# Substitutions at a nanobody's interface with NAD(P)H dehydrogenase

The starting design is a 126-residue nanobody that lays its CDR3 loop along a strand of its target, a sequence from seed-plant NAD(P)H dehydrogenase (quinone). All structures and binding changes here are computed predictions, not observations.

Target sequence: MATKVYIVYYSMYGHVEKLAEEIKKGADSVEGVEATLWQVPETLSEDVLIKMNTPPKSEVPIIEPRQLADADALILGFPTRYGMMAAQFKAFLDATD

Starting design: QVQLVESGGGLVQAGDSLRLSCAASGRTFSDYSMGWFRQALGKEREFVAVIFSSGGTTYYTDSVKGRFTISRDNAKNTVYLQMNSLKPEDTAVYYCARLQGLGSFVSLRKNGYNYWGQGTQVTVSS

Backbone model:
């Protein structure tokens, strides 16, 4: 019975995603642990993302709020700006209520 | 360097409410996310709720959603857990904790928290 770890992140420019991939490698190296990567939904429109020169989103699946309950452990990743959680991550957590 | 002191626990009947408080010492309370954990006899300490420093976003374990509310008062350096519709299954020692780190990643398991209170007992009789 593997411990299910969800690594749930928002990444605008790929930096948080790269760290998330490294965290998954570390977690999967532990016997009895199975780590899964998830992205949270984007909240910015496509035209805004283009204006910001963001790269395309990766193929990592988008998590739905109800799926958080399937995990035994959560690791949350988000960019911080001026000490603030990214709005996309805040919106996702707000939807879990 | 940070001290956390819980209060408000007690013996209540199923269906009752209790409000736990956690007073934090030290500066920069508002910069840190705060959580509540609980530990029932013979079990591991488990996550209950977190309130993040930015914007007051909250997240709860499934078994308490809709019944428990975490909140904070940054002016008083205090975090609260309002517990409604209590069940015997909620019987535990409740711990306040401060989330470790301000980096891009945090863990919501107990290893993600670096300061803990001494705990307050909540007992819910049927």
């Amino acid at each position: 019975m593997a411990t299910k770890v969800y690594i749930v992140y928002y990444s605008m420019y790929g930096h948080v995603e790269k760290l998330a991939e490294e965290i998954k490698k570390g977690a999967d190296s532990v016997e009895g642990v199975e780590a899964t990567l998830w992205q949270v939904p984007e909240t910015l429109s496509e035209d805004v993302l283009i204006k910001m020169n963001t790269p395309p989103k990766s193929e990592v699946p988008i998590i739905e709020p109800r799926q958080l309950a399937d995990a035994d452990a959560l690791i949350l990743g988000f960019p911080t700006r001026y000490g603030m959680m990214a709005a996309q991550f805040k919106a996702f957590l707000d939807a879990t209520d | 360097q940070v001290q956390l002191v819980e209060s408000g626990g007690g013996l209540v009947q199923a269906g009752d409410s209790l409000r736990l408080s956690c007073a934090a010492s030290g500066r920069t309370f508002s910069d840190y996310s705060m959580g509540w954990f609980r530990q029932a006899l013979g079990k591991e300490r488990e996550f209950v709720a977190v309130i993040f420093s930015s914007g007051g976003t909250t997240y709860y374990t499934d078994s308490v959603k809709g019944r428990f509310t975490i909140s904070r008062d940054n002016a008083k350096n205090t975090v609260y857990l309002q517990m409604n519709s209590l069940k015997p299954e909620d019987t535990a020692v409740y711990y306040c904790a401060r989330l470790q780190g301000l980096g891009s990643f945090v863990s919501l398991r107990k290893n993600g928290y670096n300061y803990w209170g001494q705990g307050t007992q909540v007992t819910v009789s049927s």

Numbering runs sequentially along each chain, not by an antibody scheme. Binder Ser104, Val106 and Leu108 form backbone hydrogen bonds with target Phe78, Leu76 and Leu74, respectively. Binder Phe105 sits between that strand and a target helix. CDR2 covers the surface around target Met85 and Leu93, and framework Lys65 hydrogen-bonds to the backbone of target Thr96.

Each design is made from, and compared with, the baseline: the best design so far. Substituted residues always belong to the binder, and the residues they touch to the target.

## CDR2 and CDR3 together

Problem 1. This design has tryptophan in place of Phe52, phenylalanine in place of Gly101, valine in place of Ser107 and aspartate in place of Asn114. Phe52 packs against target Met85 and Leu93, Ser107 grazes Leu74 and Ile75, and the others lack steady contacts. Would you expect a destabilised complex?

Solution. Yes, the predicted loss is large. No reliable binding pose emerges, so there are no contacts to explain it.

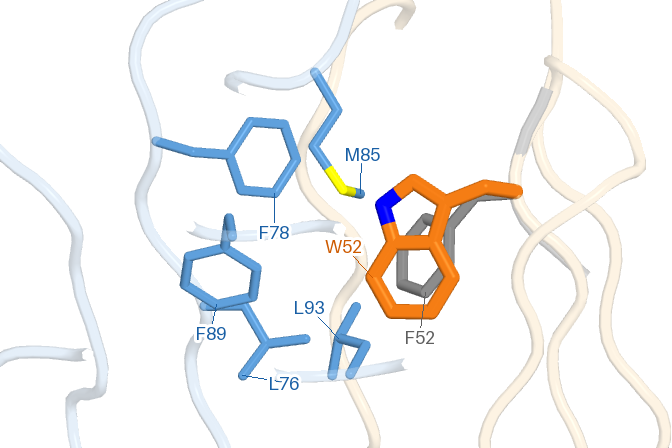
Tryptophan in place of Phe52, overlaid on the baseline pose near target Met85 and Leu93, with the old side chain gray, the new one orange and target residues blue. The close-ups each come from a single predicted structure, whose polar contacts are dashed; the text follows the consensus of the predictions, so the two can differ.

Problem 2. Take isoleucine in place of Phe52, arginine in place of Thr57 and histidine in place of Phe105. The first two touch target Leu93, while Phe105 packs against Val16, Leu19, Ala20, Ile23 and the strand. How would you describe the impact on binding?

Solution. Strongly negative, most likely, with no dependable pose. Polar histidine plausibly suits that hydrophobic pocket poorly, though any of the three could contribute.

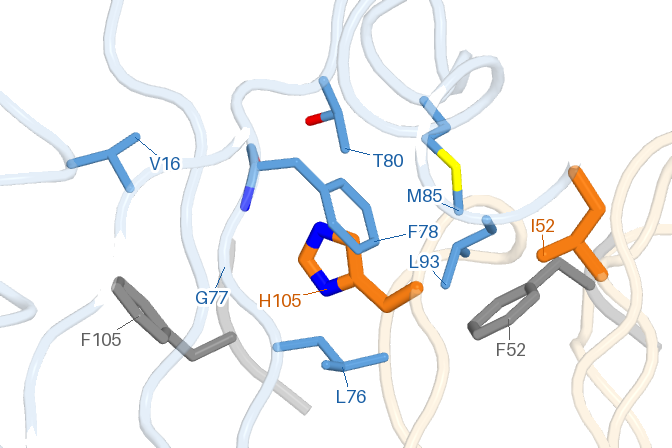
Histidine in place of Phe105 and isoleucine in place of Phe52, overlaid on the baseline pose near target Val16, Leu76 and Met85.

Problem 3. Consider glycine in place of Ser54, phenylalanine in place of Gly101, aspartate in place of Ser104 and phenylalanine in place of Tyr113. Ser54 touches target Met84 and hydrogen-bonds to the Met85 backbone, Ser104 pairs with the Phe78 backbone, and the others have no steady partner. What happens to binding?

Solution. Improvement, predicted to be large. All four substitutions enter the baseline. Phe101 packs against target Phe78, and Asp104 keeps the backbone bond while adding packing against Val16 and Phe78. Binder Val106 gains packing on Leu76, although Phe105 loses Ile75. Gly54 only brushes Met84, and Phe113 stays out of contact. Covering hydrophobic Phe78 may drive the gain, but no substitution is tested alone.

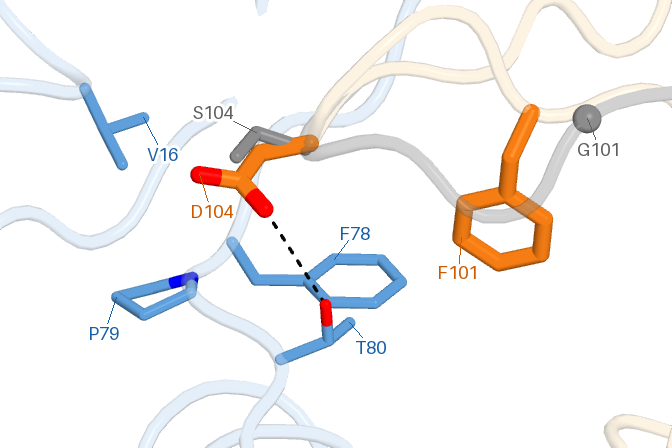
Aspartate in place of Ser104 and phenylalanine in place of Gly101, near target Val16 and Phe78.

## The CDR2 edge and the paired strand

Problem 4. Try arginine in place of Gly54, valine in place of Thr57, arginine in place of Tyr59 and threonine in place of Phe105. Gly54 brushes target Met84, Thr57 hydrogen-bonds to Lys90, Tyr59 covers Leu68, Leu74, Leu93 and Thr96, and Phe105 occupies its pocket. Is the complex destabilised?

Solution. Yes, probably severely, and no convincing pose remains. Removing two aromatic rings from hydrophobic surfaces is a plausible cause, and valine also lacks a hydroxyl for Lys90.

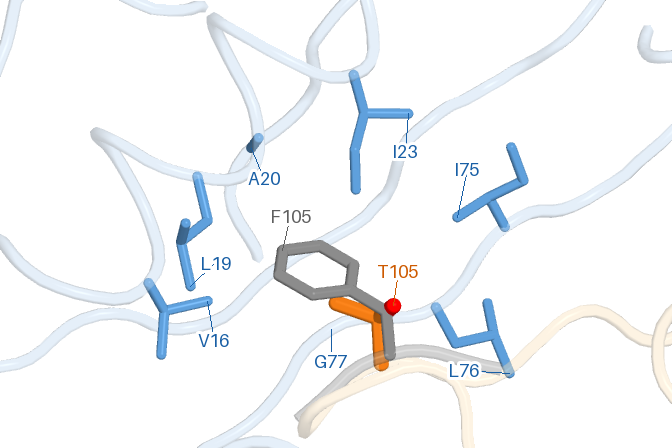
Threonine in place of Phe105, overlaid on the baseline pose among target Val16, Leu19, Ala20 and Ile23.

Problem 5. This design has threonine in place of Gly54, aspartate in place of Thr57, serine in place of Asp104 and isoleucine in place of Val106. The old residues meet target Met84, Lys90 and Leu93, Val16 and Phe78, and Leu76, respectively. What is the impact on binding?

Solution. Very negative, most likely, and the pose is uncertain. Serine at 104 is compatible with the starting pose, so the other substitutions or their combination may be responsible.

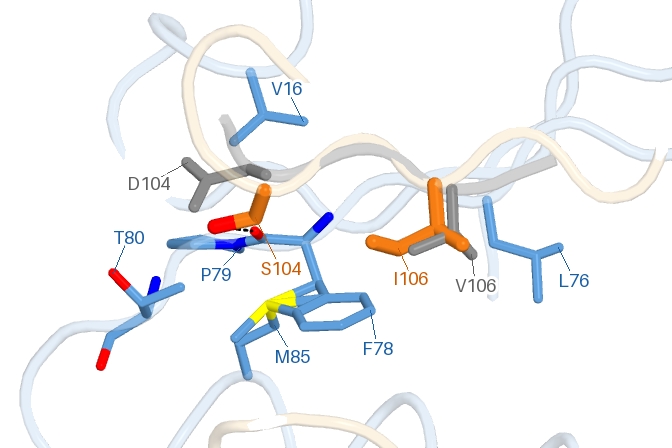
Serine in place of Asp104 and isoleucine in place of Val106, near target Val16, Leu76 and Phe78.

Problem 6. Take serine in place of Thr57, phenylalanine in place of Asp104 and phenylalanine in place of Leu108. Thr57 meets target Lys90 and Leu93, Asp104 meets Val16 and Phe78, and Leu108 bonds to Leu74 and packs against it and Leu76. Which word describes the binding consequence?

Solution. Decline, as predicted. Ser57 keeps the Lys90 bond but loses Leu93. Phe104 retains Val16 and its backbone bond but no longer packs on Phe78, and Phe108 holds only Leu76. These losses seem to outweigh new contacts from binder Gly55 to Lys90 and Phe105 to Ile75.

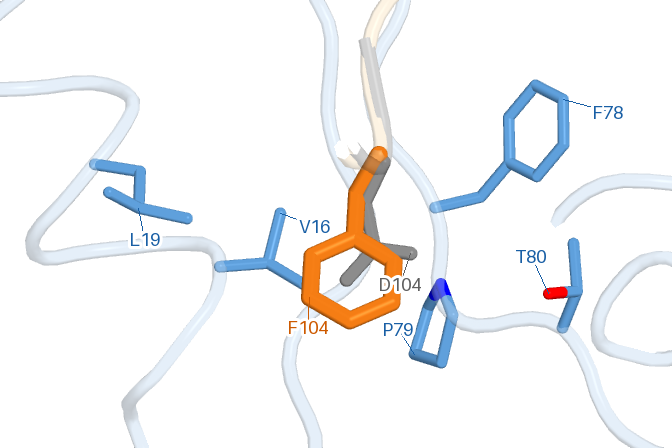
Phenylalanine in place of Asp104, near target Val16 and Phe78.

Problem 7. Consider tyrosine in place of Gly54, leucine in place of Thr58 and isoleucine in place of Ser107. The old residues only skim target Met84, Leu93, and Leu74 and Ile75, respectively. Would you expect a less stable complex?

Solution. Yes, likely far less stable. Tyr54 packs against target Phe78, Thr80, Met84 and Met85, Ile107 packs against Ile75, and Leu58 has no steady partner. The added contacts do not explain the loss.

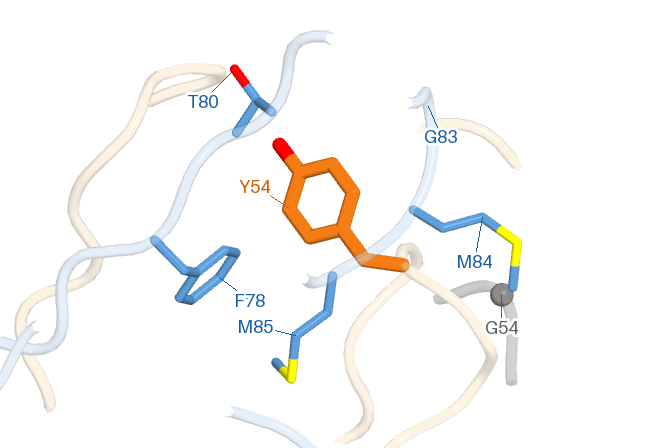
Tyrosine in place of Gly54, near target Phe78, Thr80, Met84 and Met85.

Problem 8. Try glutamate in place of Thr57, phenylalanine in place of Asp104 and tryptophan in place of Val106. The old residues contact target Lys90 and Leu93, Val16 and Phe78, and Leu76, respectively. How is binding affected?

Solution. Very negatively, in the prediction. Glu57 touches Met85 and Lys90 without the hydrogen bond. Both backbone bonds survive, but Phe104 shifts its packing to Pro79 and Trp106 to Phe78. Binder Phe52 gains Phe78 and Phe105 gains Ile75, while Phe101 loses Phe78. The bulky indole may be crowding Phe101 out.

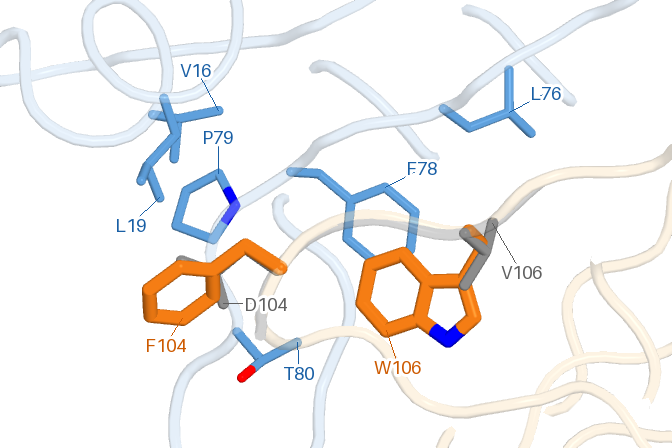
Phenylalanine in place of Asp104 and tryptophan in place of Val106, near target Leu76, Phe78 and Pro79.

## The aromatic contacts

Problem 9. This design has leucine in place of Ser53, tryptophan in place of Tyr59 and leucine in place of Phe101. Ser53 grazes target Gly83, Tyr59 covers the Leu68 patch, and Phe101 rests on Phe78. What follows for binding?

Solution. Decline, predicted to be steep. Leu53 packs against Gly83, and Trp59 keeps the patch's leucines and hydrogen-bonds to Thr96. However, Leu101 loses its partner, and binder Asp104, Val106 and Leu108 each lose packing along the strand. CDR3 appears to sit less snugly.

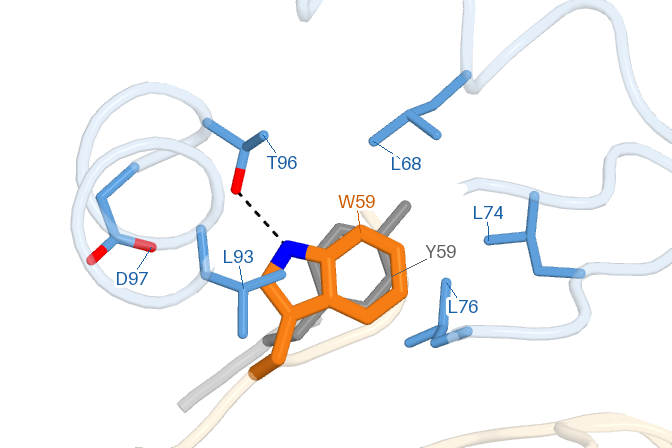
Tryptophan in place of Tyr59, near target Leu68, Leu74, Leu93 and Thr96.

Problem 10. Take tryptophan in place of Phe52, serine in place of Gly54, serine in place of Phe101 and glycine in place of Asp104. Phe52 touches target Met85 and Leu93, Gly54 brushes Met84, and the other two pack against Phe78. Is the complex destabilised?

Solution. Yes, it likely is. Trp52 adds Leu76 and Phe78, Ser54 packs on Met84 and bonds to the Gly83 backbone, and binder Phe105 regains Ile75. But Ser101 makes no steady contact, and Gly104 merely skims the strand. A richer CDR2 interface apparently cannot offset CDR3's weaker hold on Phe78.

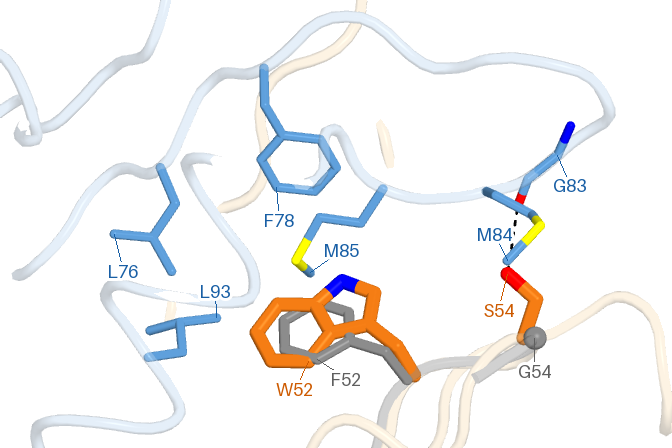
Tryptophan in place of Phe52 and serine in place of Gly54, near target Phe78, Gly83, Met84 and Met85.

Problem 11. Consider tryptophan in place of Phe52, aspartate in place of Gly54 and isoleucine in place of Leu108. The old residues meet target Met85 and Leu93, Met84, and Leu74 and Leu76, respectively. How would you describe the impact?

Solution. Strongly negative, most likely, with no trustworthy pose. Trp52 is accommodated in design 10, so suspicion leans toward a charge beside the target's methionines or altered branching at 108.

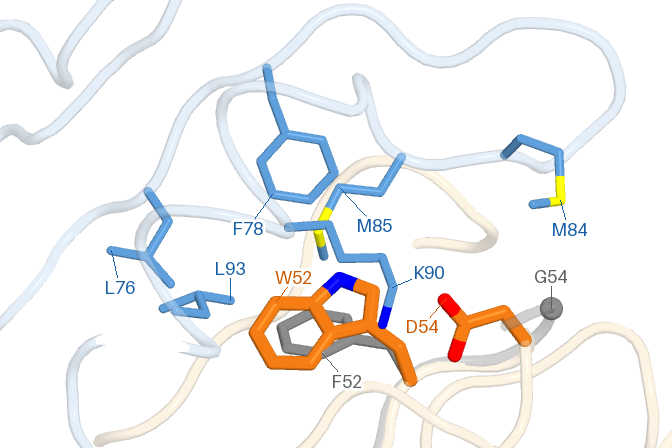
Tryptophan in place of Phe52 and aspartate in place of Gly54, overlaid on the baseline pose near target Met84, Met85 and Leu93.

Problem 12. Try valine in place of Tyr59, tyrosine in place of Asp104 and tyrosine in place of Phe105. The old residues occupy the target's Leu68 patch, the surface by Val16 and Phe78, and the pocket, respectively. Which word sums up the effect?

Solution. Decline, and a large predicted one, without a settled pose. Valine may be too short for the patch, and Tyr105 would bring a hydroxyl into nonpolar surroundings.

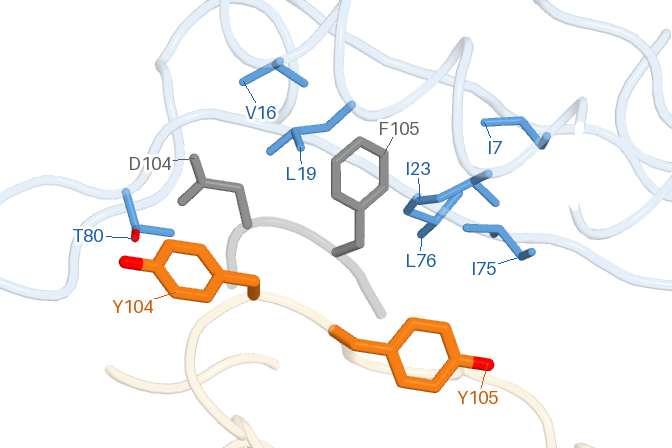
Tyrosine in place of both Phe105 and Asp104, overlaid on the baseline pose near target Val16, Leu19 and Ile23.

## CDR3 and its flanks

Problem 13. This design has leucine in place of Thr58, threonine in place of Phe105 and serine in place of Val106. Thr58 grazes target Leu93, Phe105 sits in the pocket, and Val106 bonds to and packs against Leu76. Would you expect destabilisation?

Solution. Yes, probably a great deal, and no reliable pose is found. Small polar side chains would leave the target's hydrophobic surface poorly covered.

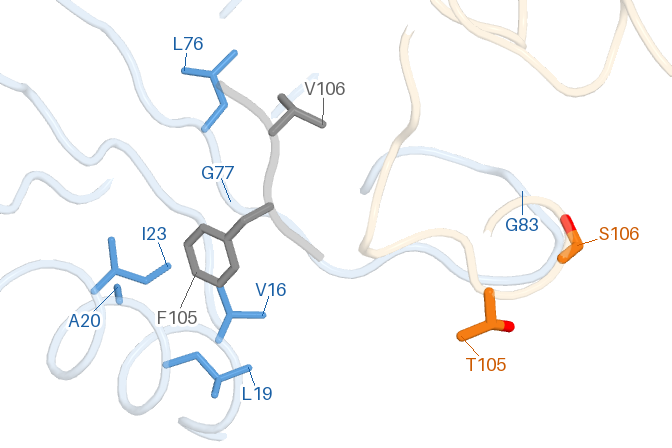
Threonine in place of Phe105 and serine in place of Val106, overlaid on the baseline pose near target Val16, Ile23 and Leu76.

Problem 14. Take tyrosine in place of Ser53, serine in place of Gly55, methionine in place of Val106 and alanine in place of Arg109. Ser53 skims target Gly83, Gly55 skims Met84 and Lys90, Val106 holds Leu76, and Arg109 touches Ala73. What is the impact on binding?

Solution. Sharply negative, most likely. Tyr53 packs on Gly83 and Met106 adds Phe78, but Ser55 has no steady contact and Ala109 only grazes Leu74. Binder Thr57 loses its Lys90 bond and Leu108 its packing on Leu74, suggesting that both loops are nudged out of position.

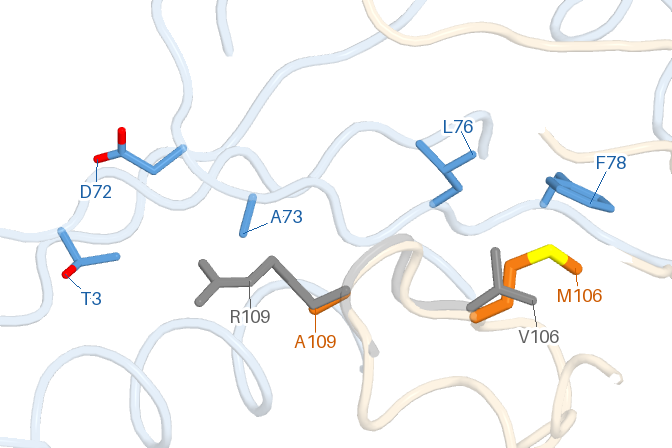
Methionine in place of Val106 and alanine in place of Arg109, near target Ala73, Leu76 and Phe78.

Problem 15. Consider histidine in place of Tyr59, asparagine in place of Asp104 and valine in place of Ser107. The old residues cover the target's Leu68 patch, contact Val16 and Phe78, and graze the strand, respectively. What happens?

Solution. Decline, predicted to be severe, with the pose unresolved. Histidine may cover the leucines poorly, though the other substitutions cannot be excluded.

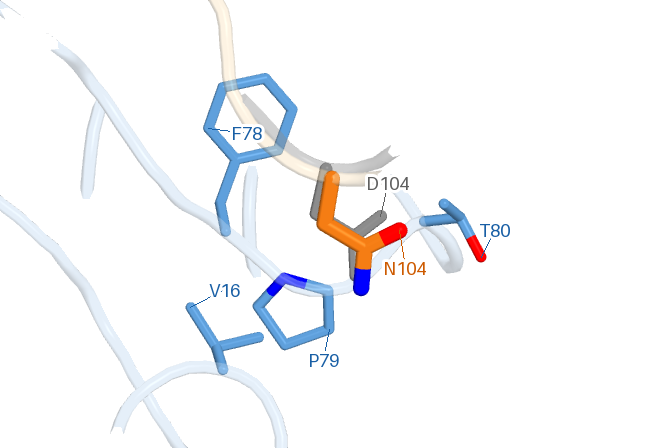
Asparagine in place of Asp104, near target Val16 and Phe78.

Problem 16. Try serine in place of Arg109, valine in place of Lys110 and aspartate in place of Asn114. Only Arg109 has a steady contact, with target Ala73. Is the complex destabilised?

Solution. No, it is likely stabilised, and all three substitutions enter the baseline. None of the new residues steadily touches the target, although binder Phe52 gains packing on Phe78. Reduced positive charge or a better-seated loop might help, but the contacts leave the cause open.

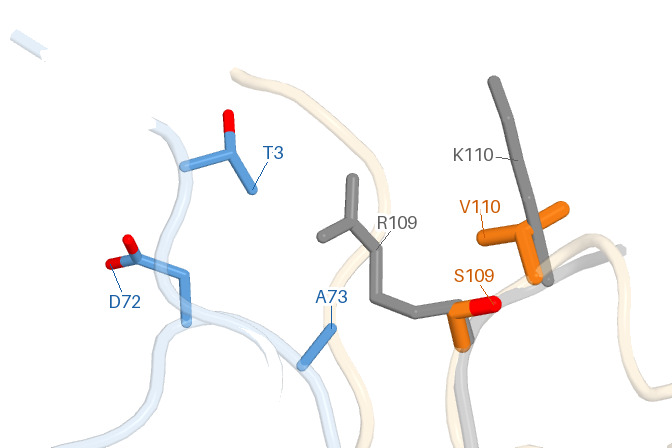
Serine in place of Arg109 and valine in place of Lys110, shown with target Asp72 and Ala73.

Problem 17. This design has leucine in place of Phe52, aspartate in place of Gly55, glycine in place of Ser107 and phenylalanine in place of Leu108. Phe52 packs against target Phe78, Met85 and Leu93, Gly55 and Ser107 make glancing contacts, and Leu108 holds Leu74 and Leu76. How is binding affected?

Solution. Very negatively, most likely, and no credible pose emerges. Losing the ring at 52 and loosening the paired strand with glycine are both possible causes.

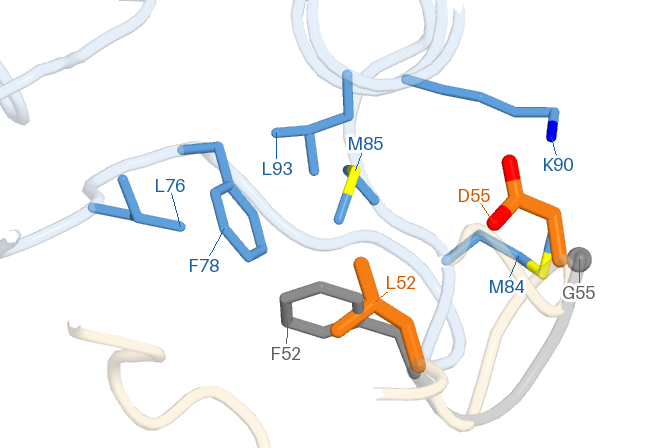
Leucine in place of Phe52 and aspartate in place of Gly55, overlaid on the baseline pose near target Phe78, Met85 and Lys90.

## The whole interface

Design 16 is the best overall, combining its own substitutions with those of design 3. It has a confidently modelled interface and is predicted to bind far better than the start.

Final design: QVQLVESGGGLVQAGDSLRLSCAASGRTFSDYSMGWFRQALGKEREFVAVIFSGGGTTYYTDSVKGRFTISRDNAKNTVYLQMNSLKPEDTAVYYCARLQFLGDFVSLSVNGFDYWGQGTQVTVSS

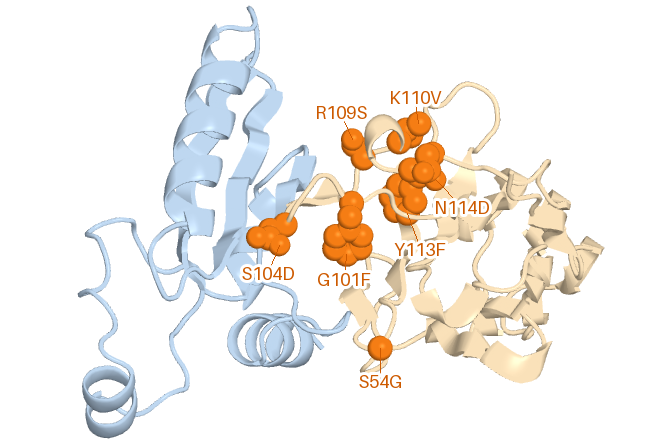
The final complex, with the target pale blue, the binder pale orange and side chains that differ from the start as orange spheres.

The predictions favor a CDR3 that pairs with the target's strand through the backbone of binder positions 104, 106 and 108. They favor phenylalanine at 105 for the hydrophobic pocket, compact valine at 106 and leucine at 108. Binder Phe52, Phe101 and Asp104 together cover target Phe78. Binder Tyr59 supplies a ring for the leucine patch, Thr57 offers a hydroxyl to target Lys90 while packing on Met85 and Leu93, and Lys65 bonds to the backbone of target Thr96.

The predictions disfavor every design that replaces binder Phe105, Tyr59, Val106 or Ser107, and those with added bulk at 53 to 55, even when contacts are gained. Arg109 and Lys110 appear dispensable. Because substitutions always come in groups, these preferences are inferences from combinations.